# A nanobody on the strands of a plant profilin

The patch of profilin that this nanobody covers is built on β-strands, with loops and helices at its rim. Methionine and isoleucine give it a greasy middle, and lysines bring positive charge to its flanks. The protein comes from Pentapetalae, a large group of flowering plants.

The target sequence: MQFKPEEIDAIKKDFDEPGSLAPTGLHLGGTKYMVIQGEPGAVIRGKKGSGGITVKKTVQALIVGIYDEPLTPGQCNMIVERLGDYLIDQNY

The starting nanobody, 119 residues long: QVQLVESGGGLVQAGGSLRLSCTASGRTLDNYDMAWFRQAPGKEREFLATVSWRGGNTYYMDSVKGRFTISRDKGKNTVYLQMDSLKPEDTAVYYCTAQRYDPPGYDYWGQGTQVTVSS

Predicted starting complex, target first:
């Protein structure tokens, strides 16, 4: 799976200008996710079928979790966001 | 291609119920995830609920969970939003959307239906 620079740039833009992805969706690795409620500036969440994506911004990185059944959106959010919070605490 | 037409909106008193319908024409909704969004005046469009094309997997925003129910009727090419325990803050234009599951494709949106909840 190869991420395109324009996909990453669009995700970064939404963290700076929350809501910018909603009209066109979140594209990553050639997959498109319906943007659902996230946490502006901190978390973007997307849905596709029974699966989805969680993107958490840290100081130095974007943490991306992609899930499908049997995992639930809440389980993916918890894993990704807790990891992101740990990295933020470590100034990453 | 696909045209989505919402219906069922209107004026209702707080605590009341409405059922919105979204009917597709042009092609069937096989391979499409369906969702409802709303937009209140001066606010950004807000995701509410989605139902997957296969297996009927649903997901709801916390603000509507327990009050709203999304469902689909494949035979009628229609998606519903049952809205119970309505509040004035639910006042908005409600939009239905169809998003192709695989491969990604063009997203279809209805023109919206107004829901007004009076206190």

Every structure and binding effect here is inferred by computation, and none has been measured. Numbering runs sequentially along each chain and follows no antibody scheme.

At the start, the nanobody's Ala35, Phe37, Thr50 and Gln99 gather around profilin's Met34, while its Phe47 and Tyr59 rest on profilin's Ile36. All three binding loops (the CDRs) reach the target's Lys47–Ser50 stretch, and CDR3 also meets the target's Lys32. Each round mutates the best design so far, called the template, and is compared with it.

## The edge of CDR2 and the tip of CDR3

Round 1 tries N57R, and modeling suggests that the binder loses a great deal of affinity. In the template, Asn57 of CDR2 rests against profilin's Ser50. The arginine variant cannot be placed on the target with confidence, so its contacts are unknown. A long, positive side chain may be a poor match for a spot so near profilin's Lys47.

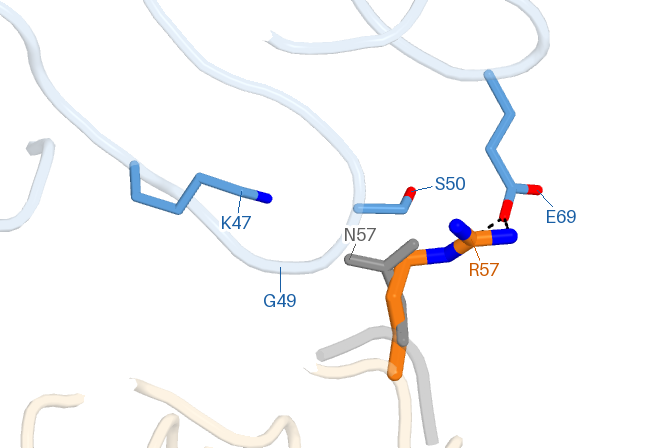
N57R near profilin's Lys47, Gly49, Ser50 and Glu69, with the old side chain in gray, the new one in orange and the target's residues in blue. Dashes in these pictures mark polar contacts in a single prediction; the text follows the consensus of the predictions, so the two can differ.

Round 2 brings P104S, flagged for a possible large loss of affinity. Pro104 in CDR3 leans on profilin's Lys32, and with serine there the model finds no dependable binding position. Serine is more polar and more flexible, so it may give up both the contact and a loop shape that this template relies on.

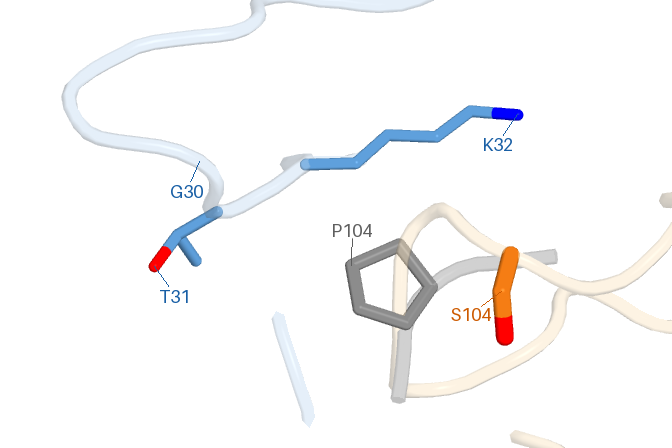
P104S laid onto the earlier design's pose, beside profilin's Gly30, Thr31 and Lys32.

For round 3, Y101E with P103Y, the predicted binding outlook is negative. Both sit in CDR3, where Tyr101 lies against profilin's Lys48 and Gly49 and Pro103 has no steady partner. The variant's placement is uncertain, and neither mutation can be singled out. The starting design remains the template.

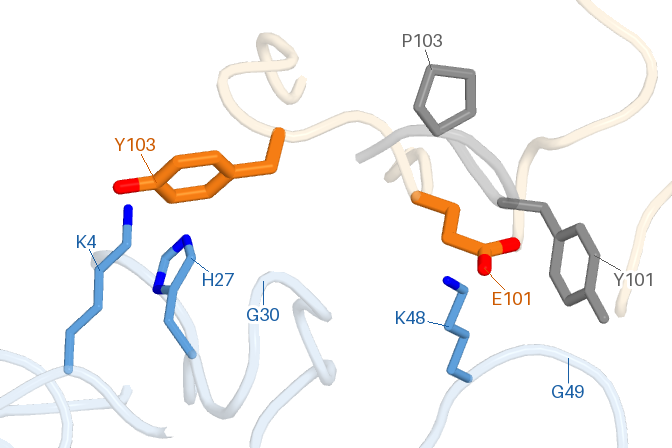
Y101E and P103Y laid onto the earlier design's pose, with profilin's Lys4, His27, Gly30, Lys48 and Gly49.

## CDR3 between Lys32 and Lys48

When round 4 introduces R100S and Y101E, predicted binding improves. Arg100 had no steady contact, whereas Ser100 hydrogen-bonds through its backbone to profilin's Lys32. Glu101 still lies against the target's Lys48 but leaves Gly49. Meanwhile, the binder's Pro104 and Gly105 both let go of Lys32.

Removing a positive charge and adding a negative one plausibly suits a loop that sits between lysines, although Glu101 shows no salt bridge. Y101E was also part of round 3's loss, so the credit belongs to the pair. Both mutations enter the template.

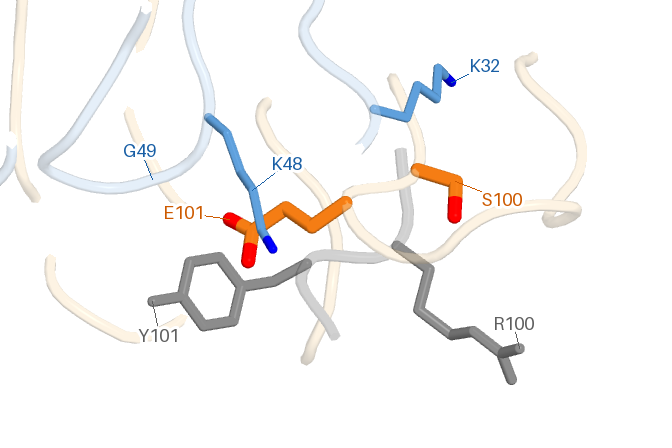
R100S and Y101E with profilin's Lys32, Lys48 and Gly49.

Carrying Q99V and D107E in round 5, the binder is predicted to bind far worse than the template. Gln99 normally touches profilin's Met34, and Asp107 forms a salt bridge with profilin's Lys32. Valine shortens one side chain, while glutamate keeps the other's charge but lengthens its reach. No reliable complex emerges, and either change could be responsible.

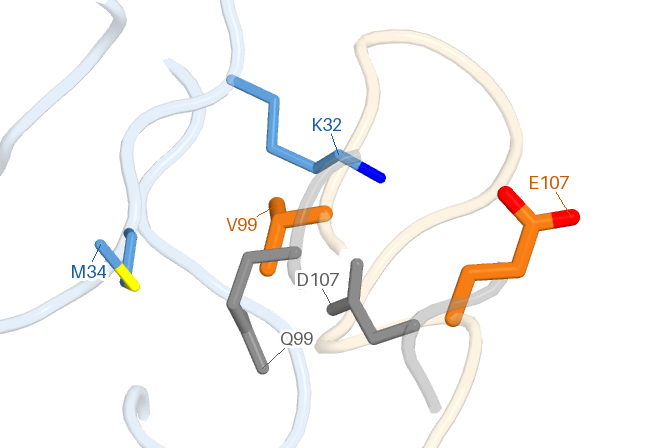
Q99V and D107E beside profilin's Lys32 and Met34.

Round 6 makes D107T alone, and modeling suggests a steep drop in affinity. Threonine is close to aspartate in size but has no charge with which to bridge to profilin's Lys32. The variant has no convincing fit on the target. Since nothing else was mutated, this is good evidence that the template depends on Asp107, probably for that salt bridge.

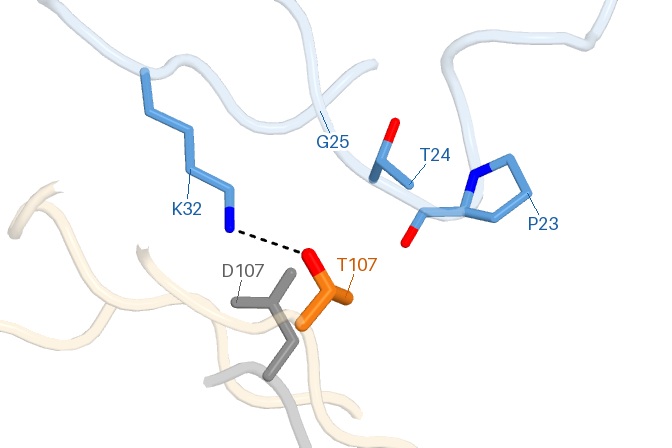
D107T with profilin's Pro23, Thr24, Gly25 and Lys32.

The flag on round 7, D102R with P104L, is a possible gain in affinity. Asp102 had no steady contact, and Arg102 only grazes profilin's Lys32. Position 104 has no regular partner before or after. These contacts do not explain the gain, and a simple preference for negative charge would not either. Pro104 had already left Lys32 in round 4, which may be why it can be replaced now though not in round 2. Both mutations are carried forward.

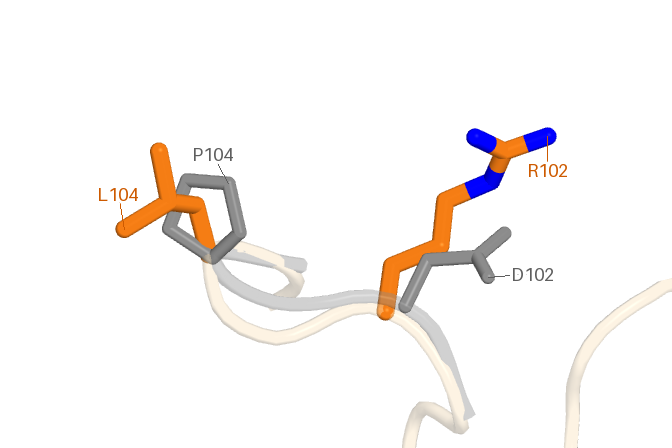
D102R and P104L, with no target residue close enough to be drawn.

## Around the Lys47–Ser50 stretch

Round 8 pairs D33G with S100R, and the computed outlook is strongly negative. Asp33 in CDR1 sits against profilin's Lys48 and hydrogen-bonds to the backbone of Gly49. Glycine has no side chain for either job. S100R also restores a positive charge where Ser100 bonds to the target's Lys32. The resulting complex is too uncertain to show which matters more.

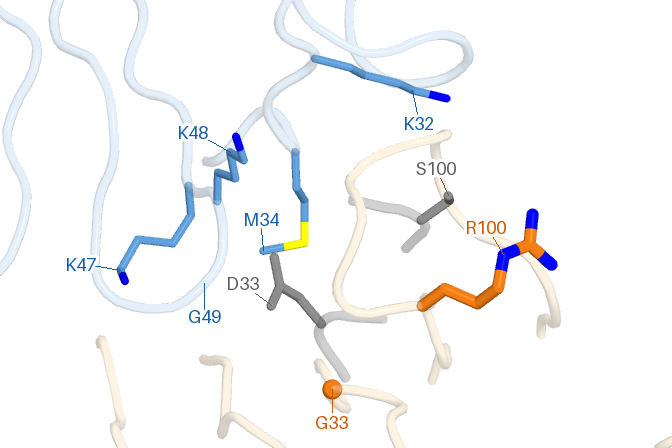
D33G and S100R with profilin's Lys32, Met34, Lys47, Lys48 and Gly49.

When Y59H and D107E go into the template in round 9, predicted binding is greatly weakened. Tyr59 of CDR2 spreads across profilin's Ile36, Lys47 and Pro73, a largely nonpolar surface that the smaller, more polar histidine may cover less well. The model cannot settle on a placement. D107E, which alters the salt-bridge partner of profilin's Lys32, has now appeared in two losing pairs, but never alone.

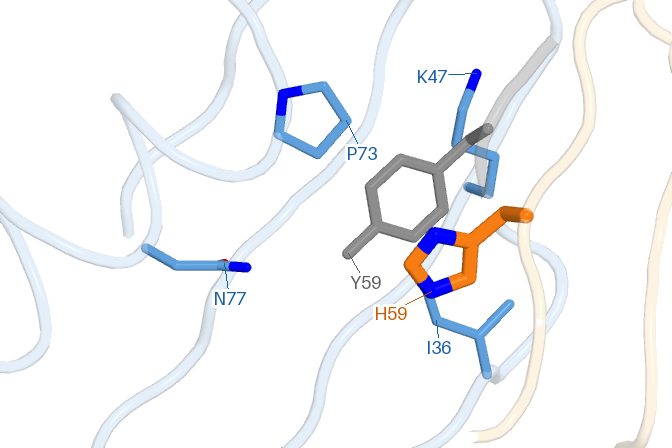
Y59H beside profilin's Ile36, Lys47, Pro73 and Asn77.

With D33T and E101Y in round 10, the binder is expected to bind much worse than the template. Asp33 and Glu101 both lie against profilin's Lys48, and these mutations strip the negative charge from both. That is a plausible cause, though the variant yields no trustworthy structure in which to check it.

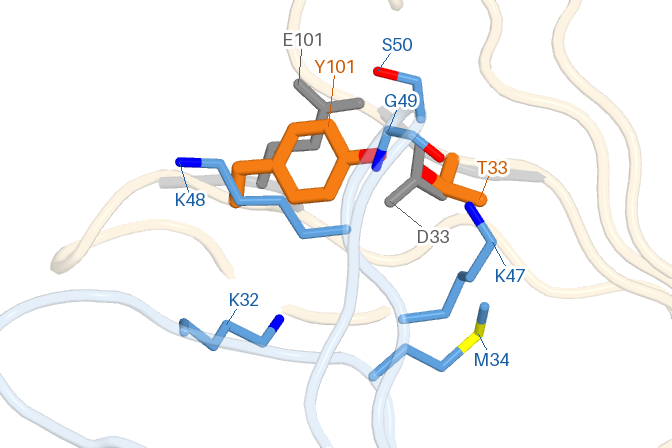
D33T and E101Y laid onto the earlier design's pose, with profilin's Lys32, Met34 and Lys47 through Ser50.

Round 11 combines N57L and D107Y, and modeling suggests that much of the affinity is lost. In this template, Asn57 hydrogen-bonds to profilin's Lys47 and Glu69 and rests on Gly49 and Ser50. Leucine's side chain cannot form hydrogen bonds, and tyrosine cannot replace Asp107's salt bridge to the target's Lys32. With no firm placement for the variant, both remain suspects.

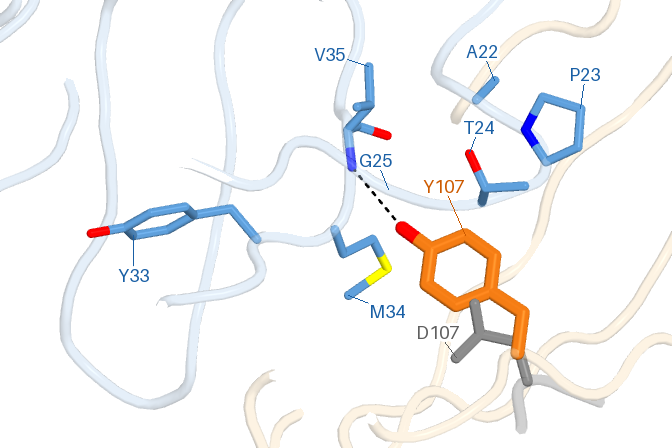
D107Y with profilin's Ala22 through Gly25 and Tyr33 through Val35.

Round 12's D33N and R102K draw a flag for a possible large affinity loss. Asn33 keeps the hydrogen bond to the backbone of profilin's Gly49 but loses touch with Lys48, and the binder's Ser52 slips off Gly49. Lys102 brushes the target's Lys32 just as arginine did. The visible changes cluster near position 33, hinting that its charge matters beyond the hydrogen bond, but R102K cannot be cleared.

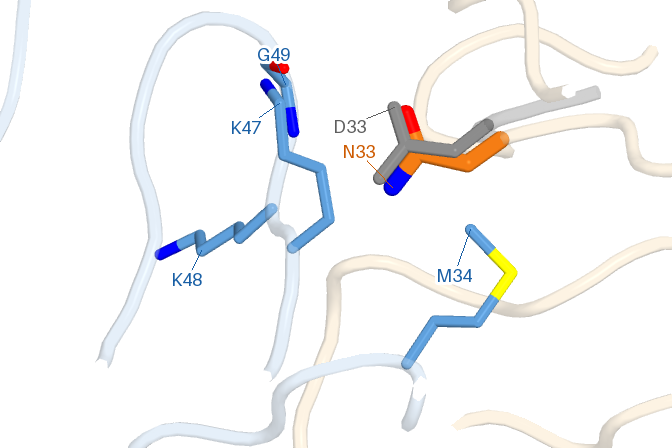
D33N with profilin's Met34, Lys47, Lys48 and Gly49.

## The His27 side and the rim of Met34

For Y59M with P103M in round 13, the modeled outlook is sharply negative. Met59 touches the same profilin residues as the tyrosine: Ile36, Lys47 and Pro73. Pro103 only skimmed the target's His27, Gly30 and Lys32, and Met103 settles on Gly30. Elsewhere, the binder's Asp33 and Glu101 both come away from profilin's Lys48. The cost may lie in that shift, away from the mutated positions.

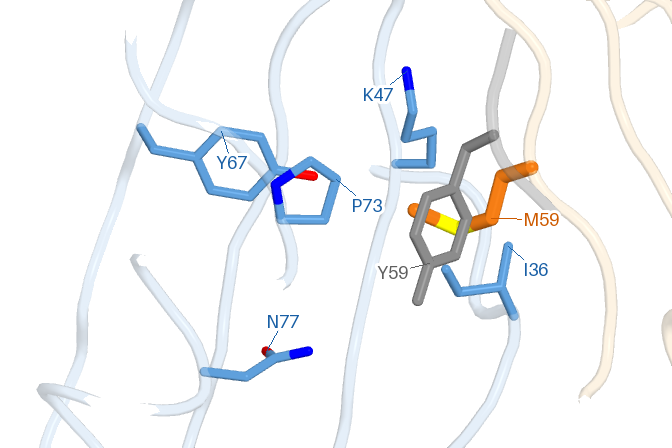
Y59M beside profilin's Ile36, Lys47, Tyr67, Pro73 and Asn77.

When round 14 introduces S52R and P103A, computed binding becomes far weaker. Arg52 rests on profilin's Gly49 as serine did. Ala103 gains a backbone hydrogen bond to profilin's His27, and the binder's Phe47 picks up Met34. However, Asp33 loses the target's Lys48, and Asn57 loses Ser50 and its bond to Glu69. A bulky, positive Arg52 may be unsettling its neighbors, though the two mutations are not tested apart.

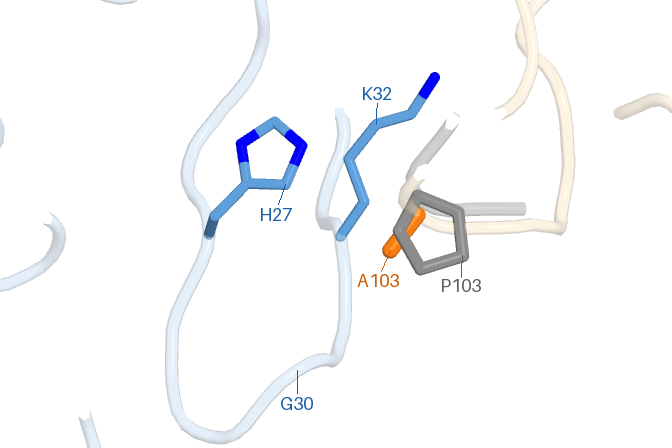
P103A with profilin's His27, Gly30 and Lys32.

Carrying P103Y alone in round 15, the binder is predicted to bind better than the template. Where proline made only glancing contact, Tyr103 lies against profilin's His27, Gly30 and Thr31. It hydrogen-bonds to the target's Glu7, on a helix, and through its backbone to His27. Ala103 made that backbone bond too, so the likely advantage of tyrosine is a broad ring with a hydroxyl at its far end.

P103Y joins the template. It was part of a losing pair in round 3, on a different CDR3, so its benefit may depend on the surrounding loop.

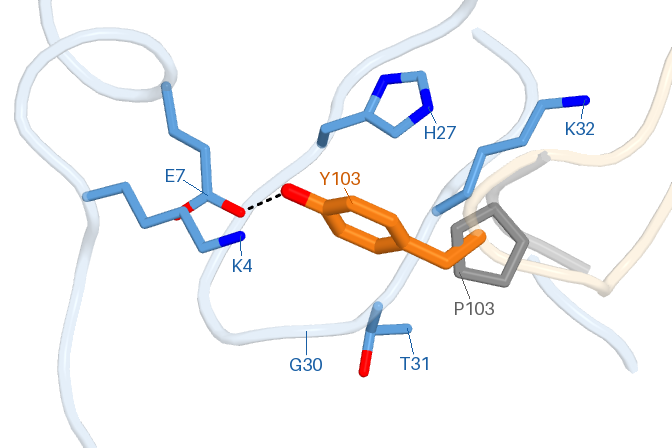
P103Y with profilin's Lys4, Glu7, His27, Gly30, Thr31 and Lys32.

Round 16 makes Q99L and E101D, and modeling suggests a large fall in affinity. Gln99 borders profilin's Met34, and Glu101 lies along its Lys48. Leucine looks like a natural partner for methionine, and aspartate keeps the charge, yet the model finds no secure fit. Both new side chains are shorter, so reach may matter at one or both positions.

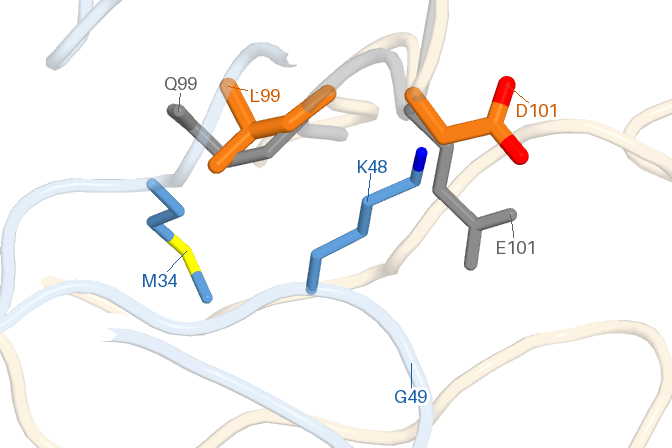
Q99L and E101D beside profilin's Met34, Lys48 and Gly49.

Round 17, T50I with E101Q, is flagged for a possible heavy loss of affinity. Isoleucine adds bulk where Thr50 meets profilin's Met34, while glutamine keeps the length of Glu101 but drops its charge beside profilin's Lys48. The variant's position on the target is unresolved. Crowding and the missing charge are both possible causes, and the template stays as it is.

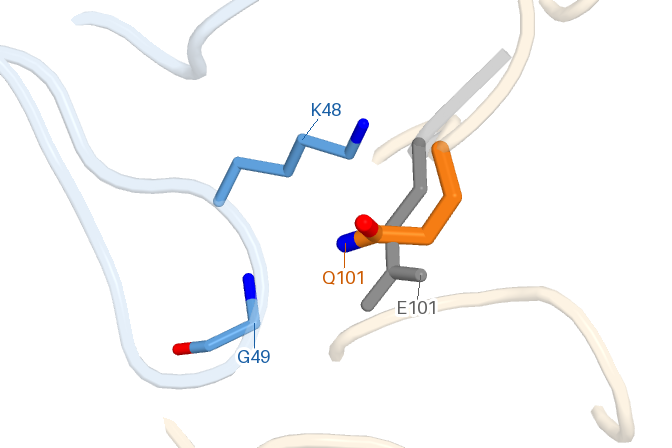
E101Q laid onto the earlier design's pose, beside profilin's Lys48 and Gly49.

## The interface as a whole

The best design overall is the template from round 15: QVQLVESGGGLVQAGGSLRLSCTASGRTLDNYDMAWFRQAPGKEREFLATVSWRGGNTYYMDSVKGRFTISRDKGKNTVYLQMDSLKPEDTAVYYCTAQSERYLGYDYWGQGTQVTVSS

It carries R100S, Y101E, D102R, P103Y and P104L, all in CDR3. It is predicted to bind far better than the starting nanobody, and its interface is modeled with confidence.

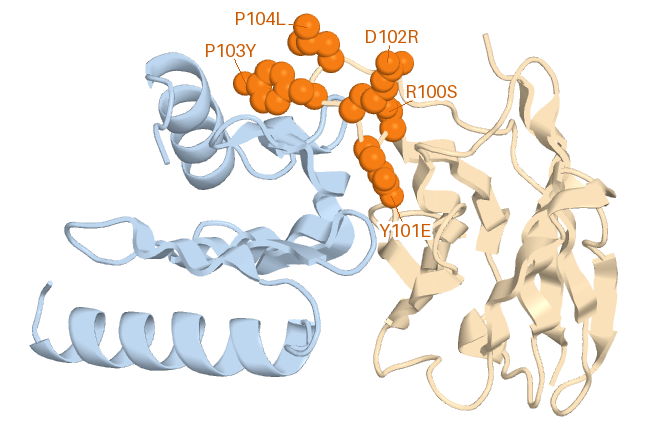
The final complex, with profilin in pale blue, the nanobody in pale orange and the side chains that differ from the start as orange spheres.

In the middle of the patch, the predictions favor keeping the binder's Ala35, Phe37, Thr50 and Gln99 around profilin's Met34, and its Phe47 and aromatic Tyr59 over Ile36. Ala35, Phe37 and Phe47 were never varied, but pairs that made position 50 or 99 greasier, or replaced Tyr59, all fared badly.

On the flanks, they favor acidic side chains facing profilin's lysines: Asp107 for Lys32, and Asp33 and Glu101 for Lys48. They also favor the compact, polar Ser52 and Asn57 along the target's Gly49–Ser50 loop, and Ser100 near Lys32. The single-mutation evidence is strongest for keeping Asp107 and Asn57 and for placing tyrosine at 103, where it extends the interface to profilin's His27 and Glu7. Arg102 and Leu104 are favored as a pair, for reasons the contacts leave open.

The predictions argue against neutralizing those acids or placing arginine at 52, 57 or 100, and they give no support to lengthening Asp107 or shortening Glu101. Most of these warnings come from paired mutations, so they are firmer for the combinations than for any one residue.